Tuning a minibinder against TsaE

The surface this binder covers on TsaE, a bacterial tRNA threonylcarbamoyladenosine biosynthesis protein, is a helical stretch of leucines and aspartates with its neighbouring strands and loops. The binder is an 87-residue helical miniprotein. No design here was made or assayed; structures and outcomes alike are computed.

Target sequence: MKYMSKSDNETVMLGKRLGSILKGGDAVALSGPLGSGKTWLTKGIGIGLGVDPDEVISSPSFSLVNEYQGRCLLYHIDLYRLDKLNDIALLGLDDYFHENSAVVVEWSERSPGLFPPGYISIRIEITGDNTRSIEINSDDPDTLERLEKGFI

Starting binder: SELEELRAENLELNEAAKSAATPEEKRLARKALTALGKVLIDPDDPSLARPVEAAIAFLEANPGSDLMRRILRHARRIRRYHRRVNQ

Backbone model:
Amino acid sequence: MKYMSKSDNETVMLGKRLGSILKGGDAVALSGPLGSGKTWLTKGIGIGLGVDPDEVISSPSFSLVNEYQGRCLLYHIDLYRLDKLNDIALLGLDDYFHENSAVVVEWSERSPGLFPPGYISIRIEITGDNTRSIEINSDDPDTLERLEKGFI
Amino acid sequence: SELEELRAENLELNEAAKSAATPEEKRLARKALTALGKVLIDPDDPSLARPVEAAIAFLEANPGSDLMRRILRHARRIRRYHRRVNQ
């Protein structure tokens, strides 16, 4: 599934549509260059999950992981500053993926073995000053169907 | 080395946290251990002193089980090590 965004606000609105269909057990792997809008999309996802709009969803630079309460727990994980892949086990990140939480991981390519089967992959490309191409996919047919139906 | 021992203990505590007595204790332990693990990845980064102190304050405010006490002792060892490395 491929979408075009012409502004930060359009990226947030796309995230909101995705968040409205997410449930506990879902995992989202975000990839794309710095400044592509991964955190804007994550903000939208939080809003769609029912996270209080007054909460600031920002890149978790200090604690690596931020936690928010929506319809389920939302964990926002940013791997931007992790260069040493063999050290990532120290972080215990696998424990965040369970049936009562949704997990969004920015810079997901830095931990390719982290994600459960059927995770949602999102790739953001910069196509112009304010334009982005956003591709949403999953290798699980049931997850793909849920995505397609939710984006009517 | 001391760093290797601290890293091994962090991994052991990550595993122990999977068997925490309650979902809430599991969540609290996971949050603390993730923050401590970050320090052990970059032990010579002096800016991580605040995260270490925050983790200790968090653990002191959430006492209870043997698990949480083990994590607190571990966090205090990490603080001592981090201070020494960054003097």

At the start, the binder's helix 1 lies over target Leu90, helix 2 runs from target Asp95 and Tyr96 to Leu82, and helix 3 touches target Phe62. Each trial modifies the current lead, the best design so far, and is judged against it.

Carrying p.Arg30Val and p.Thr34Ser, the binder is predicted to be weaker than the start. In helix 2, Arg30 hydrogen-bonds to target Tyr75 and the Asp95 backbone, and Thr34 to target Tyr96 and the Leu91 backbone. The variant cannot be placed reliably. Valine lacks arginine's reach and polarity, but either replacement could be responsible.

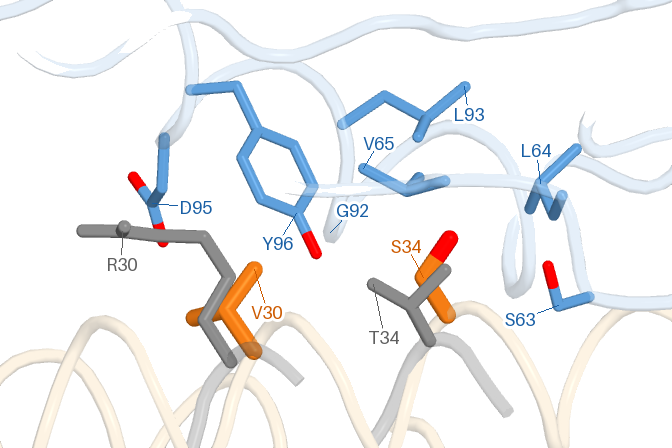
p.Arg30Val and p.Thr34Ser near target Val65, Asp95 and Tyr96, with old side chains gray, new ones orange and target residues blue. Throughout, dashed lines are the polar contacts of just the one model drawn; a bond that most other predictions lack is treated as absent in the text.

If p.Lys38Arg and p.Pro51Asp are introduced, predicted binding improves greatly, and this becomes the current lead. Lys38 in helix 2 only grazes target Leu91, whereas arginine lies against target Leu64 and Leu82 and hydrogen-bonds to the Arg81 backbone. In helix 3, position 51 trades contact with target Phe62 for a salt bridge to Arg81. Both plausibly help secure this edge.

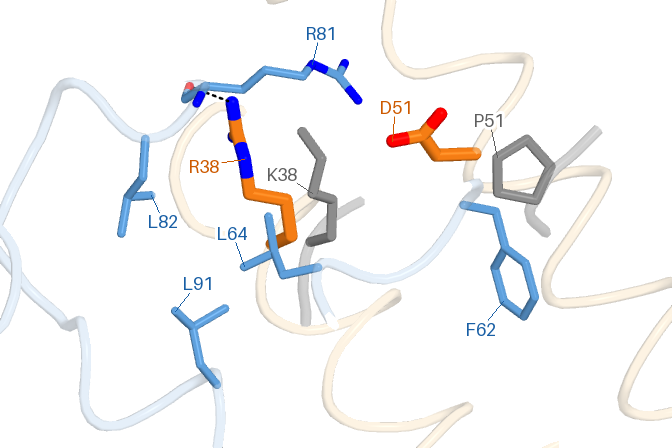
p.Lys38Arg and p.Pro51Asp near target Phe62, Leu64, Arg81 and Leu82.

The pair p.Ala54Glu and p.Ala55Val renders the modelled binding neither stronger nor weaker, and is set aside. Both helix 3 positions touch target Phe62 before and after, so the larger side chains find no new partner.

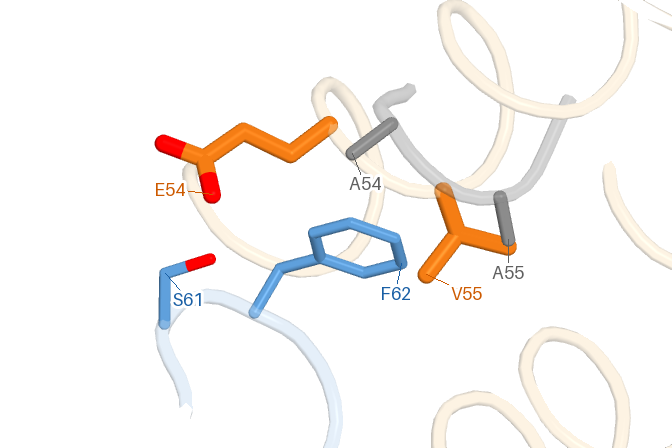
p.Ala54Glu and p.Ala55Val beside target Ser61 and Phe62.

Due to p.Ile41Gly, the predicted interaction is severely undermined. Ile41 in helix 2 nestles among target Leu82, Lys84, Asp87, Leu90 and Leu91; with glycine, no convincing complex emerges. Removing the side chain probably empties a hydrophobic niche and may loosen the helix.

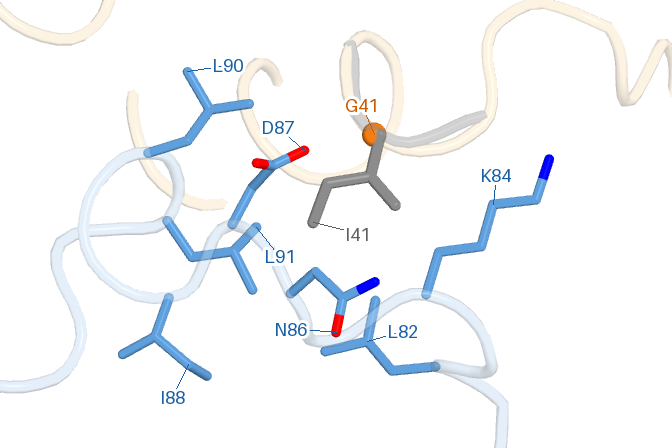
p.Ile41Gly among target Leu82, Asp87, Leu90 and Leu91.

Carrying p.Lys26Asn and p.Gly37Leu, the binder is expected to be far weaker. In helix 2, Lys26 pairs with target Asp95, and Gly37 just brushes target Leu90 and Leu91. The variant has no dependable binding position. Leucine may crowd this close approach, though the lost charge could also matter.

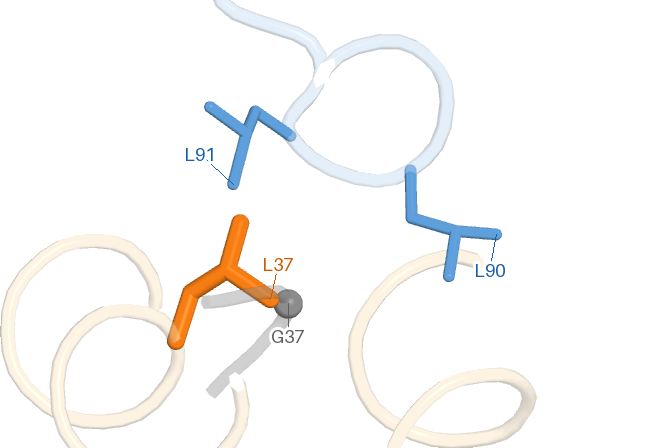
p.Gly37Leu opposite target Leu90 and Leu91.

If p.Asp42Gln is introduced, the forecast is essentially no change, and aspartate stays. This binder loop residue loses its salt bridge to target Lys84 but still rests against it. Binder Arg38 also comes against the like-charged target Arg81.

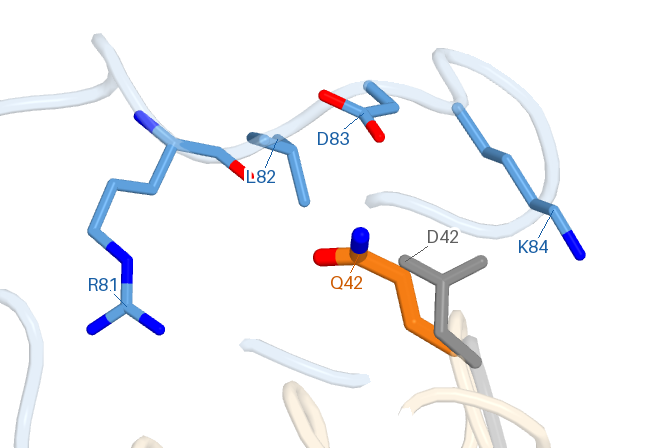
p.Asp42Gln near target Arg81, Asp83 and Lys84.

The replacement p.Ala55Lys leaves predicted affinity about where it is, and is not kept. Alanine touches target Phe62, while lysine finds no lasting partner. Binder Lys31 and Ala35 also leave Phe62, suggesting that these contacts contribute little.

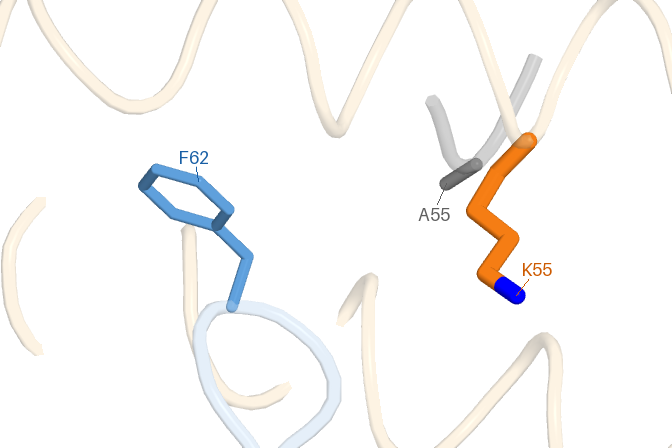
p.Ala55Lys beside target Phe62.

Due to p.Lys31Glu and p.Asp42Pro, the computed interaction is greatly weakened. In the current lead, Lys31 of helix 2 rests on target Phe62 and Asp42 pairs with target Lys84; the variant's placement is uncertain. Glutamate may suit this rather acidic surface poorly, and proline may distort the loop.

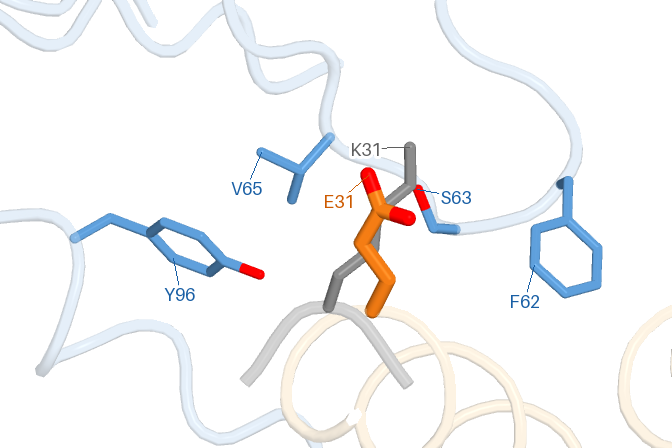
p.Lys31Glu near target Phe62, Val65 and Tyr96.

Carrying p.Leu33Phe and p.Ala35Ile, the binder is predicted to be much weaker. On helix 2, Leu33 skims target Leu90, and Ala35 sits against target Phe62 and Ser63. The bulkier pair yields no trustworthy arrangement, perhaps because the helix can no longer seat closely.

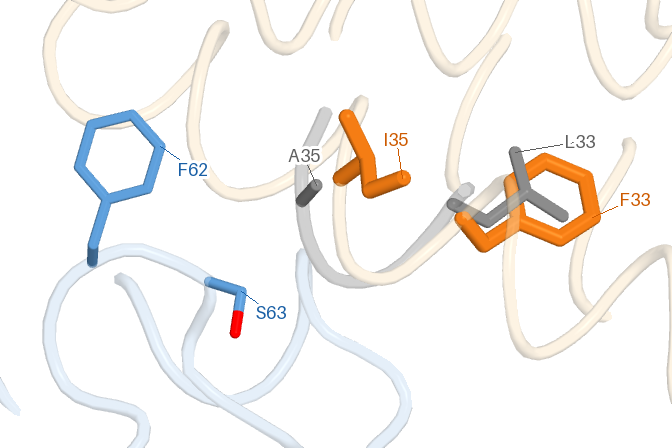
p.Leu33Phe and p.Ala35Ile with target Phe62 and Ser63.

If p.Arg38Val and p.Ser65Thr are introduced, the computed verdict is impairment. Val38 touches target Leu64 and Leu91 but gives up Leu82 and the hydrogen bond to the Arg81 backbone. Binder loop position 65 makes no persistent contact either way, so losing arginine is the likelier cause.

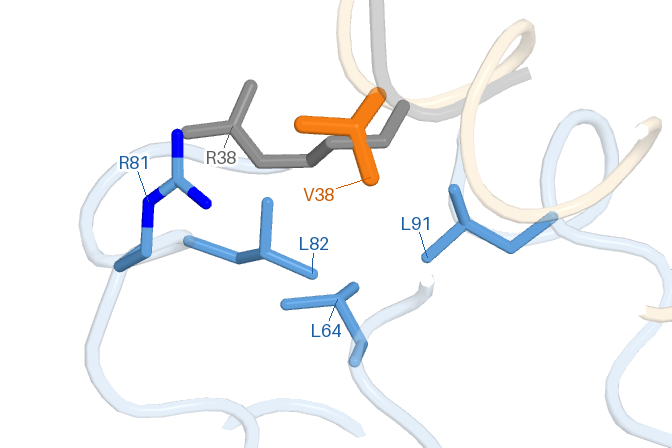
p.Arg38Val among target Leu64, Arg81, Leu82 and Leu91.

Together, p.Arg30Met and p.Arg38Ile render the modelled binding far weaker. Met30 still lies against target Asp95 and Tyr96, but without arginine's hydrogen bonds or its salt bridge to Asp95. Ile38 touches target Ser63 and Leu64 and loses Arg81 and Leu82. Packing alone apparently cannot stand in for this pair of arginines.

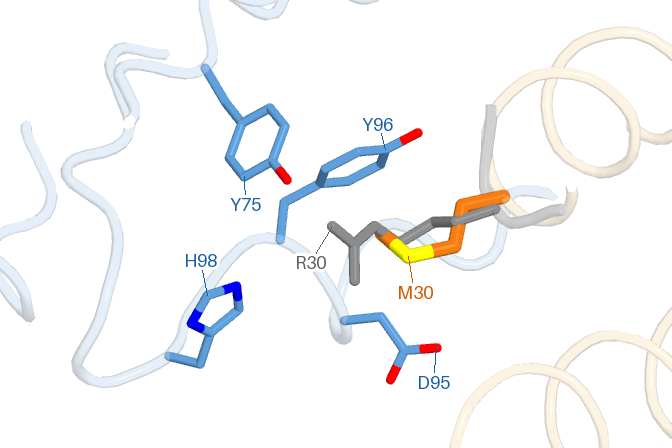
p.Arg30Met near target Tyr75, Asp95 and Tyr96.

Due to p.Arg7Lys, the predicted interaction is reinforced, and the replacement joins the current lead. This helix 1 position keeps its salt bridge to target Asp87 and its contact with Leu90, and now also packs against Asp87. With charge unchanged, the gain probably reflects a better fit.

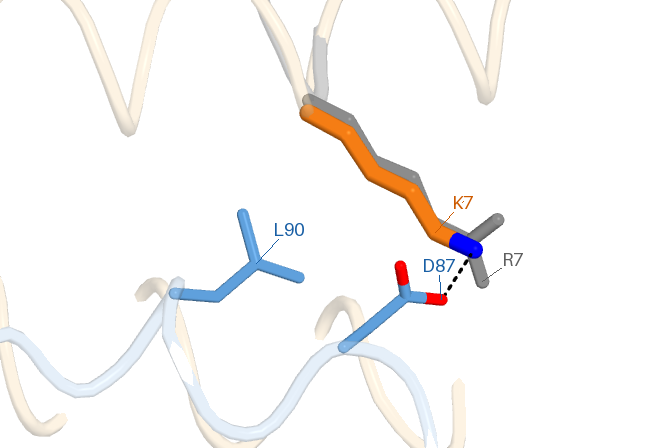
p.Arg7Lys beside target Asp87 and Leu90.

Carrying p.Leu11Phe and p.Arg30Ala, the binder is expected to be far weaker. Position 11 in helix 1 keeps target Ala89 but loses Leu90. Ala30 retains only a backbone hydrogen bond to target Tyr96, losing its packing and the Asp95 salt bridge. Binder Lys7 also parts from target Asp87, hinting that helix 1 shifts.

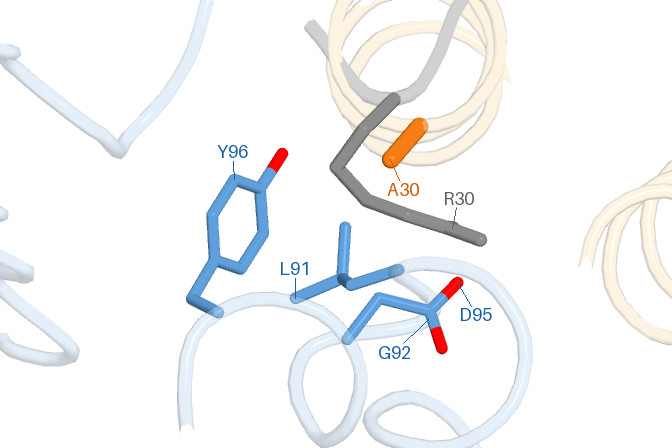
p.Arg30Ala near target Gly92, Asp95 and Tyr96.

If p.Asp42Asn is introduced, predicted binding suffers. Asparagine exchanges the salt bridge to target Lys84 for simple contact and a hydrogen bond to Asp83, while binder Arg38 leaves target Leu82. Since neutral glutamine is tolerated in the earlier trial, charge loss alone does not explain this.

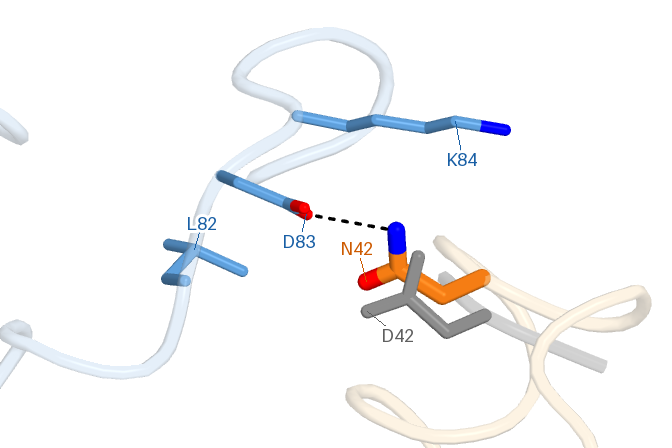
p.Asp42Asn beside target Leu82, Asp83 and Lys84.

The pair p.Asn14Gln and p.Phe58Leu makes no clear difference to computed affinity, and is not carried forward. Gln14 preserves helix 1's hydrogen bond to the target Leu90 backbone, while position 58 in helix 3 nearly loses target Phe62. Elsewhere, binder Lys31 gains a salt bridge to target Glu67 and binder Asp42 loses its own to Lys84, changes that may cancel.

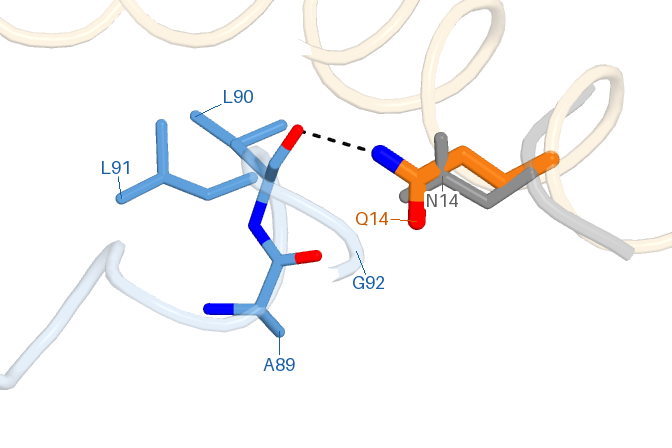
p.Asn14Gln near target Ala89, Leu90 and Leu91.

Due to p.Asp51Phe, the modelled interaction is undermined. In the current lead, Asp51 now only touches target Phe62; phenylalanine touches Ser63 as well. Binder Lys31 and Ala35 lose Phe62, and binder Ile41 loses target Lys84, but such losses are tolerated in other trials, so the contacts offer no clear explanation.

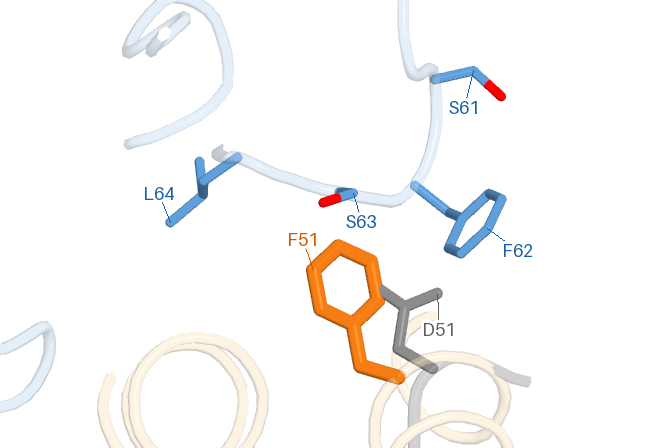
p.Asp51Phe beside target Phe62 and Ser63.

Carrying p.Asn10Val and p.Lys26Arg, the binder is predicted to be stronger, and both are kept. In helix 1, position 10 swaps a hydrogen bond to the target Leu90 backbone for hydrophobic contact with that leucine. Lys26 has no steady partner at this stage, whereas arginine forms a salt bridge to target Asp95. Either replacement could supply the gain.

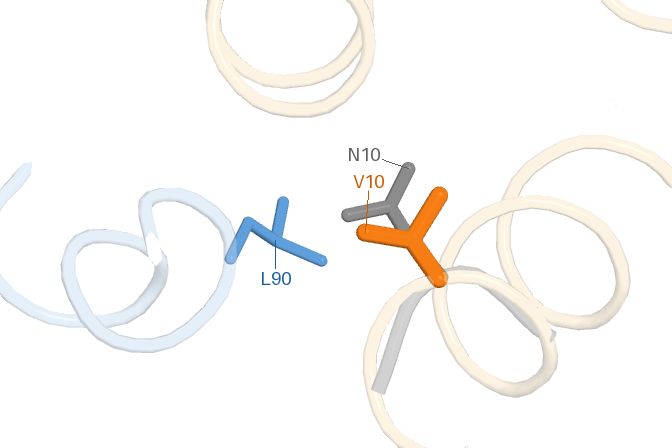
p.Asn10Val against target Leu90.

The best design therefore combines p.Lys38Arg, p.Pro51Asp, p.Arg7Lys, p.Asn10Val and p.Lys26Arg. It is predicted to bind far better than the start, with a confidently modelled interface.

Final binder: SELEELKAEVLELNEAAKSAATPEERRLARKALTALGRVLIDPDDPSLARDVEAAIAFLEANPGSDLMRRILRHARRIRRYHRRVNQ

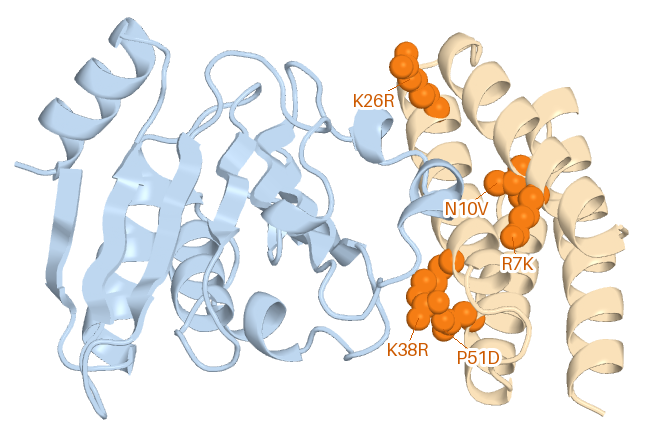
The final complex, with the target pale blue, the binder pale orange and side chains that differ from the start as orange spheres.

The predictions favor a binder that covers target Leu82, Leu90 and Leu91 with aliphatic side chains, here Val10, Leu11 and Ile41, of which only Ile41 is tested alone. Binder Asn14 and Thr34 add hydrogen bonds to the target backbone there. Around this centre, they favor positive charges facing the target's acids: binder Lys7 at Asp87, Lys18 at Asp94, Arg26 at Asp95 and Arg27 at Glu67. Arginine seems preferred at binder positions 30 and 38, although every trial changing either also changes something else, and nothing tried beats aspartate at 42 or 51.

The predictions argue against stripping binder Ile41 of its side chain, or placing asparagine at 42 or phenylalanine at 51. Paired trials also caution against bulk at 33, 35 and 37, glutamate at 31 and proline at 42. Larger side chains facing target Phe62 bring no predicted benefit.